The binder covered a largely nonpolar patch on a DUF2267 domain-containing protein from Corynebacterium. One helical stretch of the target, rich in alanine and glycine, supplied much of the surface, and a second added valines and a leucine, with an arginine and a lysine at the margins.

Target sequence: MSDLKAILNDPTRDAVVGDLTNLANETVSNQSGVTGMAIKGAVGAATRVDDDALRKGINQLLPNIVEELTPHWDKYQSGGDKDSFGAYLAANEDEVTDSVLKIGDSFADRAPAAVGKVYSSLRGKVGKIVAPVLPEFGDIVERHAKS

Starting binder sequence: KVSEALRALEDAFRKAKEAAKSDDEEDRKDARDAFLILYAFVELILSNIELNPETRRKFDELSEEIREEI

Predicted starting complex, target first:
Amino acid sequence: MSDLKAILNDPTRDAVVGDLTNLANETVSNQSGVTGMAIKGAVGAATRVDDDALRKGINQLLPNIVEELTPHWDKYQSGGDKDSFGAYLAANEDEVTDSVLKIGDSFADRAPAAVGKVYSSLRGKVGKIVAPVLPEFGDIVERHAKS
Amino acid sequence: KVSEALRALEDAFRKAKEAAKSDDEEDRKDARDAFLILYAFVELILSNIELNPETRRKFDELSEEIREEI
Repeated sequence: MSDLKAILNDPTRDAVVGDLTNLANETVSNQSGVTGMAIKGAVGAATRVDDDALRKGINQLLPNIVEELTPHWDKYQSGGDKDSFGAYLAANEDEVTDSVLKIGDSFADRAPAAVGKVYSSLRGKVGKIVAPVLPEFGDIVERHAKS
Repeated sequence: KVSEALRALEDAFRKAKEAAKSDDEEDRKDARDAFLILYAFVELILSNIELNPETRRKFDELSEEIREEI
């Protein structure tokens, strides 16, 4: 069984963060509707302030991501009924959404009060954004955890 | 760069305001979420980015306008 924490060490860390940054950019690009337009506007603004903003944010969050993924990774490795970690996460999207919410809750606790209130209002919608991303997200993580 | 970021946020806010008046109920619901997202991001910039006084004033004004829609 591989330890997911290994991806937190360079050079693996840089590669994982790069791939997750690409996935995040694709996810933002694929957003639609009025909410999607706002997400694109916000991310576009961040990139104009700092063209490395998304990568830096993902790198900063990666330890929290690894911490929350570890129980899922361990269960995936212990089982055997899924072909990939991405397939496993997609099959367990409610539990994975709970993990994402734990990361979001921690961030909101450290954020300005106005941001925390906004997060509380949007918290229930996180699962819809996350679910489509899970197959590729899990495959990225597995690829780097086994290399 | 910061001026381009402000313009991108202002454009998104304008579009969200148009959606708030839409005949489509889903657009109206999504407009409220859009206001929340934009407000959070403007507040993150104000809290984390060093801005000259003129630029800060413009972001403060945008923050106030969005908050009135929430």

Binder helix 1 ran along target residues V34 to R48, while helix 2 bridged that stretch and target A114 to K125. Nothing here was measured: the structures were predicted, and the effect of each change was judged from how the model scored the interface. Each variant carried a pair of binder edits and was compared with the incumbent, the leading design at that point.

## Variant 1: L36E and F41V

Binder L36 had rested against target V118 and L122, and F41 against target A42. The pair was strongly disfavored by the calculation. V41 still reached A42, but E36 only grazed target S121, and several other helix 2 contacts disappeared. A carboxylate is a poor partner for valine and leucine, and shrinking the phenylalanine may have added to the cost.

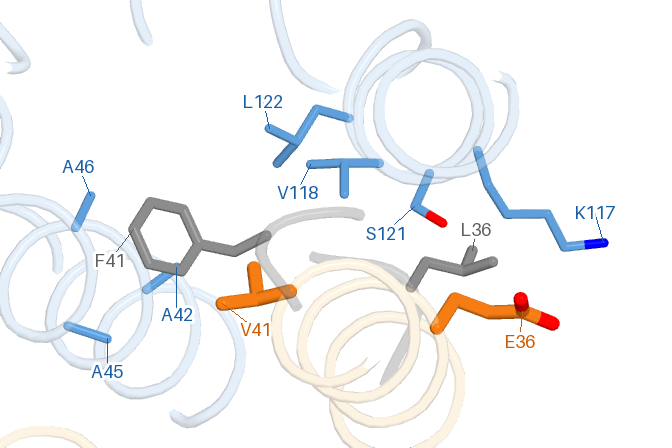
F41V and L36E near target A42, V118, S121 and L122, with old side chains in gray, new ones in orange and target residues in blue. These views use one predicted model apiece and draw its polar contacts as dashes; the discussion ignores those that don't recur across predictions.

## Variant 2: A12Y and L38D

Binder A12 had brushed target M37 and G41, while L38 lay on target A38. This variant was far less likely to bind, by the model, which could not place it reliably. Tyrosine may have been too large for the gap, or aspartate too polar for an alanine surface.

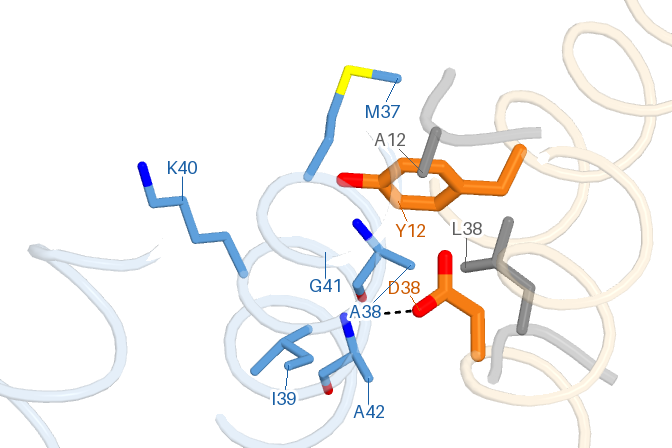
A12Y and L38D beside target M37, A38 and G41.

## Variant 3: A5R and L9I

Both old residues, A5 and L9, had touched target A45. The result was a much poorer predicted binder. I9 spread across target G41, A42 and A45, but R5 moved to target R48, which lost its contact with binder E4. Setting one arginine against another was the likelier problem.

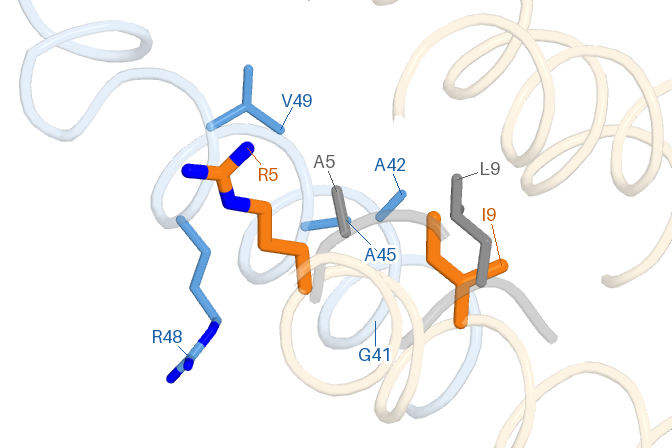
A5R and L9I with target G41, A42, A45 and R48.

## Variant 4: A34L and L36D

Binder A34 had lightly touched target V34 and A38, and L36 had covered target V118 and L122. The edits were predicted to weaken binding greatly, and no dependable complex emerged. Aspartate would put a charge directly against nonpolar side chains, while leucine might crowd the close approach at position 34.

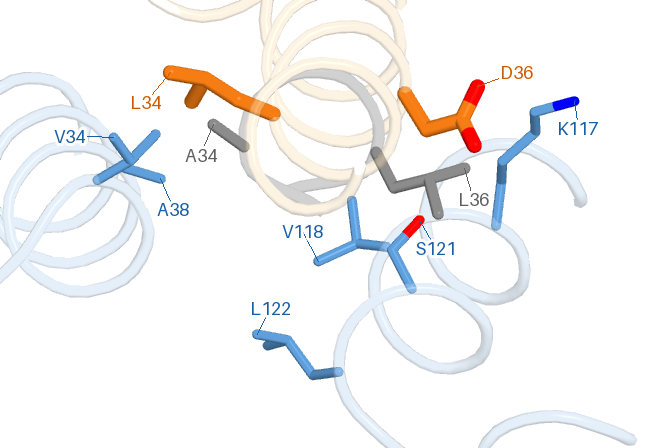
L36D and A34L near target V34, A38, V118 and L122.

## Variant 5: D30L and E43M

These edits replaced acidic residues with nonpolar ones, at D30 beside target V34 and E43 beside target A114. The variant was far inferior by the score. L30 and M43 kept the same partners, so the contacts did not explain the drop.

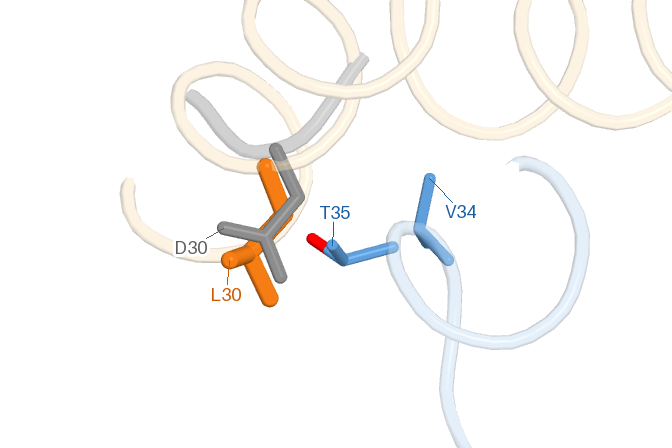
D30L next to target V34 and T35.

## Variant 6: K1S and L36K

Binder K1 had leaned on target R48, and L36 on target V118 and L122. Together the edits were predicted to strengthen binding, and this design became the incumbent.

S1 formed a backbone-to-backbone hydrogen bond with R48. K36 kept the leucine's partners and added a hydrogen bond to target S121. Lysine can lay its methylene chain across a nonpolar patch while its amine reaches a polar neighbor, which probably suited this spot. Removing a positive charge beside R48 may also have helped, and neither edit was tested alone.

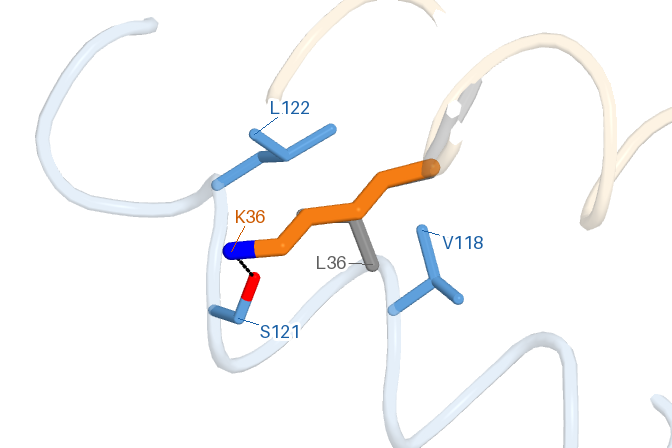
L36K with target V118, S121 and L122.

## Variant 7: L9I and A40F

In the new incumbent, L9 touched target A45, and A40 touched target V115 and V118. The score was essentially unchanged, and the edits were not kept. I9 added target A42, while F40 held V115 but let go of V118, and nearby contacts were reshuffled. Both substitutions seemed tolerable, unless their effects cancelled, which pointed further toward A5R as the trouble in variant 3.

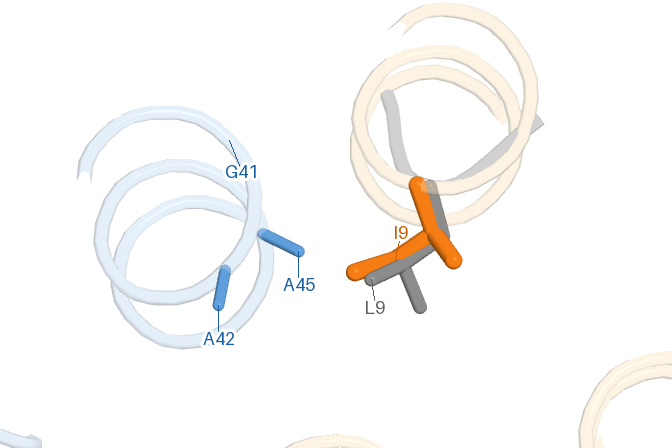
L9I facing target G41, A42 and A45.

## Variant 8: S1I and A5G

S1 had made the backbone hydrogen bond to target R48, and A5 had sat on target A45. The calculation heavily disfavored this variant. Both new residues made only glancing contact, and binder A8 slipped off A45, although E4 gained a salt bridge to R48. Glycine removes the packing methyl group and destabilizes helices, so this end of the binder probably loosened.

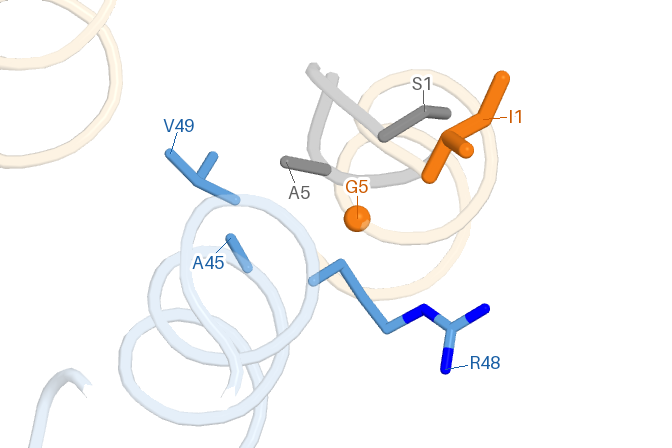
A5G and S1I near target A45, R48 and V49.

## Variant 9: A5F and A31V

Both alanines grew: A5, which lay on target A45, and A31, which skimmed target V34. By the model, binding became much less likely, and the placement was too uncertain to read contacts from. An aromatic ring may not have fitted where a methyl group had filled the space.

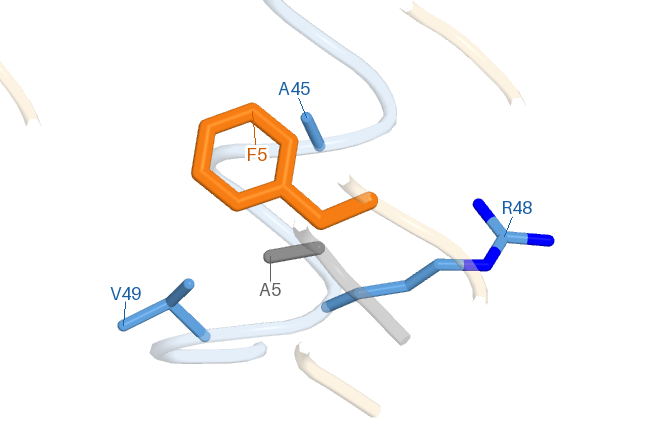
A5F by target A45, R48 and V49.

## Variant 10: A5S and D27Q

Binder A5 had contacted target A45, and D27 target V34. This was a far poorer predicted binder than the incumbent. S5 stayed on A45 and hydrogen-bonded to its backbone, but Q27 found no steady partner, binder A8 left A45, and D33 and K36 left target L122. The new hydrogen bond apparently could not offset the packing lost elsewhere.

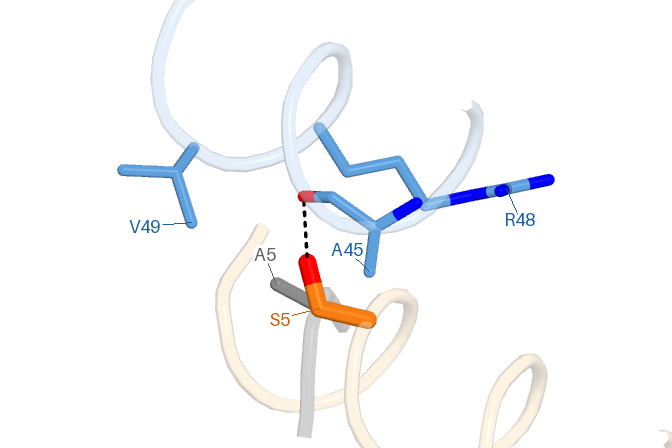
A5S alongside target A45, R48 and V49.

## Variant 11: A5E and E43Q

Before these edits, A5 met target A45 and E43 met target A114. The variant proved greatly inferior by the score. The binder shifted, E5 lay against target R48, and Q43 had no consistent contact. Binder S1 and E4 both lost R48, and A8 lost A45. Even a charge complementary to the arginine seemed unable to replace the close alanine fit.

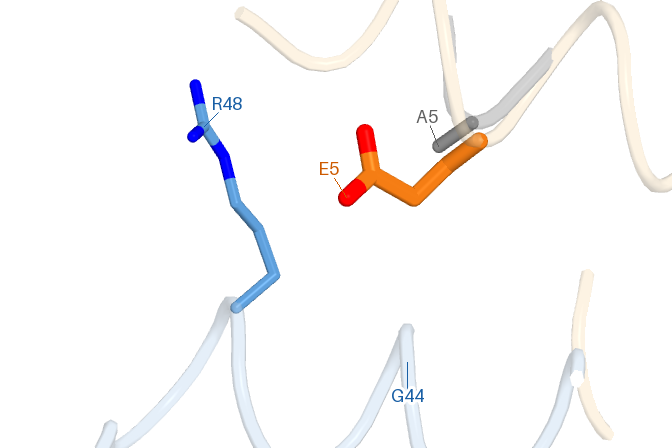
A5E near target G44 and R48, with the old binder laid onto the new pose.

## Variant 12: D27F and K36F

D27 had touched target V34, while K36 had covered target V118 and L122 and hydrogen-bonded to S121. A large weakening of binding was predicted. F27 hardly reached V34, and F36 lay over the lysine's partners without the hydrogen bond. Nonpolar coverage alone was perhaps not enough there, though position 27 could share the blame.

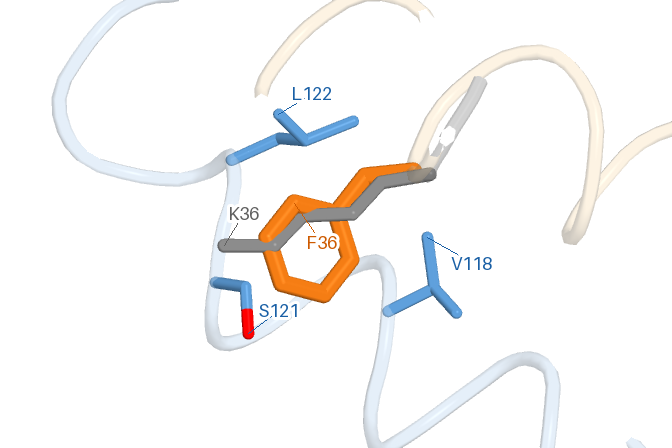
K36F over target V118, S121 and L122.

## Variant 13: A31I and K36W

A31 had been marginally in contact with target V34, and K36 had engaged target V118, S121 and L122. The calculation disfavored the pair by a wide margin. W36 retained only V118. I31 settled against V34, but binder A19 and D30 lost that residue, suggesting that the added bulk displaced existing packing.

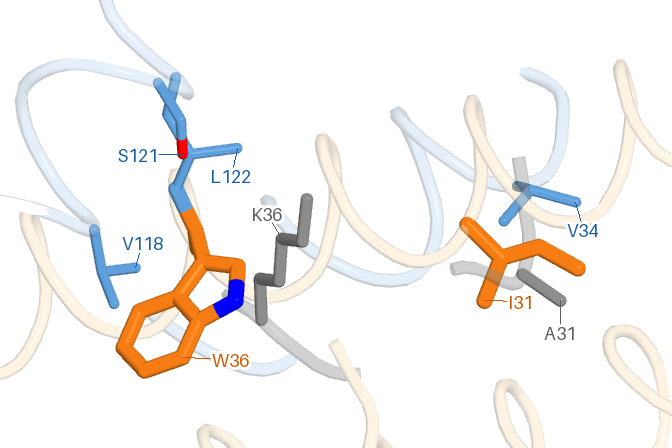
K36W and A31I with target V34, V118, S121 and L122.

## Variant 14: K15E and K36R

Binder K15 had lain along target M37, and K36 across target V118, S121 and L122. The model rated this variant much less likely to bind. E15 kept M37, whereas R36 merely grazed S121. Arginine preserved the charge, but its broad, flat tip apparently could not reproduce the lysine's fit. The charge reversal at position 15 may also have mattered.

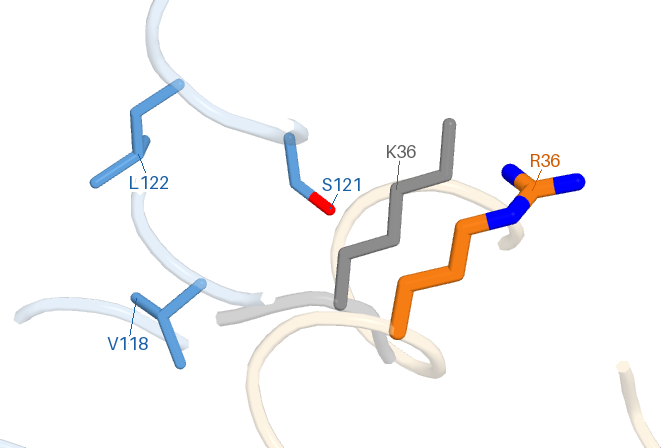
K36R beside target V118, S121 and L122.

## Variant 15: L9A and A12G

Both edits trimmed helix 1, where L9 had touched target A45 and A12 had skirted target M37 and G41. Predicted binding fell sharply, with no trustworthy arrangement of the two chains. The edits probably removed needed nonpolar surface, and glycine may have softened the helix.

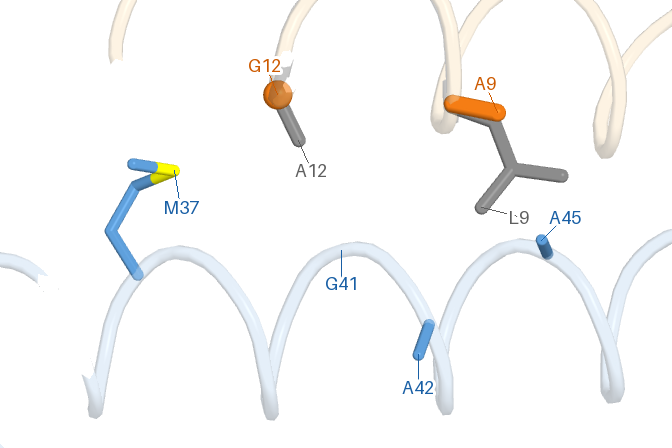
L9A and A12G near target M37, G41, A42 and A45, with the variant laid onto the earlier design's pose.

## Variant 16: D30T and K36P

D30 had adjoined target V34, and K36 had held target V118, S121 and L122. By the score this variant was far inferior, and the model could not dock it with confidence. Proline lacks the backbone NH that a helix needs, so it plausibly distorted helix 2 as well as removing the lysine's contacts.

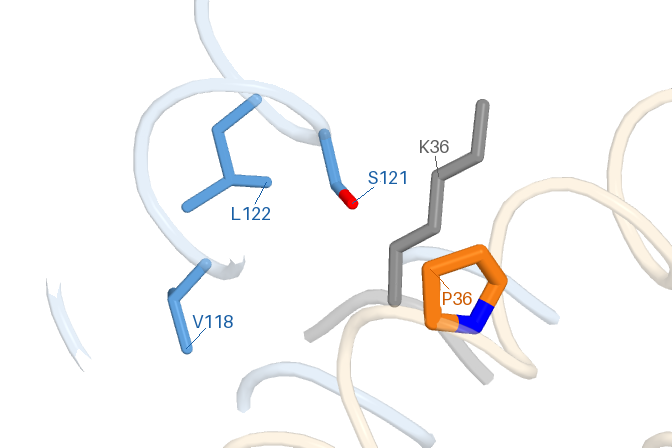
K36P at target V118, S121 and L122.

## Variant 17: D33N and A34I

Binder D33 had touched target L122 and formed a salt bridge with target K125, while A34 had only brushed target V34 and A38. The outcome was a much poorer predicted binder, with no reliable pose to inspect. Asparagine would give up the charge pairing, and isoleucine, like leucine earlier, may have been too bulky at position 34.

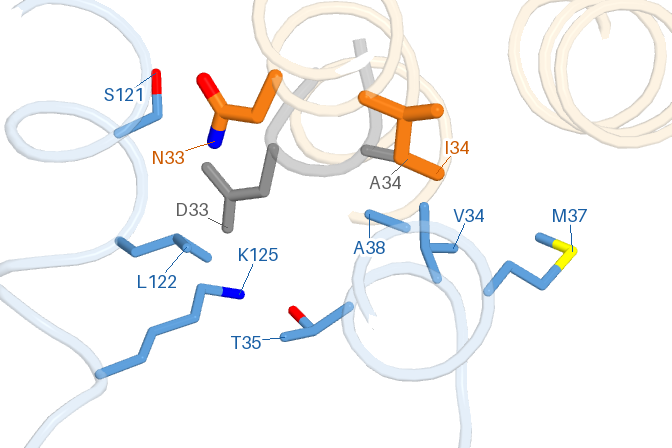
D33N and A34I among target V34, A38, L122 and K125.

## Variant 18: A8E and A40L

A8 had rested on target A45, and A40 on target V115 and V118. The calculation favored this variant, and both edits were carried forward.

E8 lay across target G44 and A45 and made a salt bridge with R48. L40 kept both valines and reached target Y119, while binder F41 gained target A46. Glutamate here could apparently reach the arginine while leaving the A5 contact intact. Flexible leucine may have fitted the nonpolar patch better than the phenylalanine of variant 7, which lost V118. The gain could not be assigned to either edit alone.

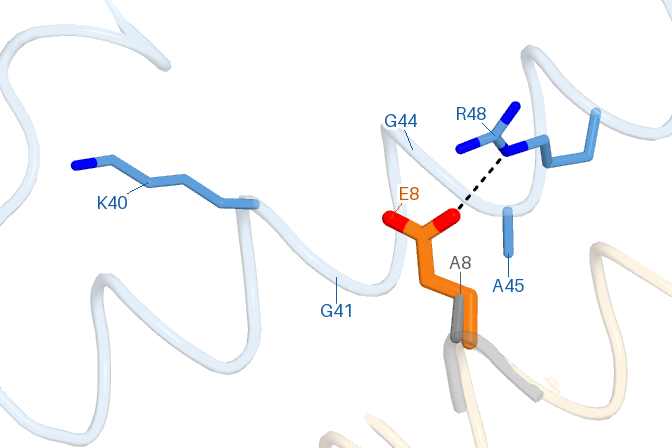
A8E with target G44, A45 and R48.

## What the predictions favored

Variant 18 was the best design overall, combining K1S, A8E, L36K and A40L. It was far superior to the starting binder by the score, and its interface was predicted with confidence.

Final binder sequence: SVSEALRELEDAFRKAKEAAKSDDEEDRKDARDAFKILYLFVELILSNIELNPETRRKFDELSEEIREEI

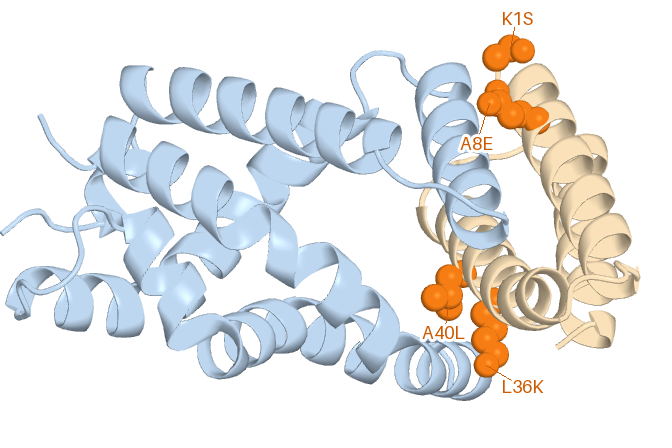
The whole final complex, with the target in pale blue, the binder in pale orange and side chains that differ from the start as orange spheres.

Because the edits came in pairs, preferences at single positions remained inferences. Along the target's alanine-rich helix, the predictions favored a close nonpolar fit: alanine at binder positions 5, 12 and 34, leucine or isoleucine at 9, and the original I37, L38 and F41. Every variant that replaced A5 fared much worse, whether the substitute was smaller, larger, polar or charged.

Near target R48, the favored design had serine at binder position 1 and glutamate at 8. On the other target helix, it had leucine at 40 against V115, V118 and Y119, aspartate at 33 paired with K125, and lysine at 36 spanning V118, L122 and S121.

The predictions argued against acidic, aromatic, arginine or proline residues at binder position 36, glycine in helix 1, and extra bulk or lost acidic residues around target V34. Overall, they favored snug aliphatic packing in the middle of the site, with charged side chains placed where their tips could reach a partner at its edge.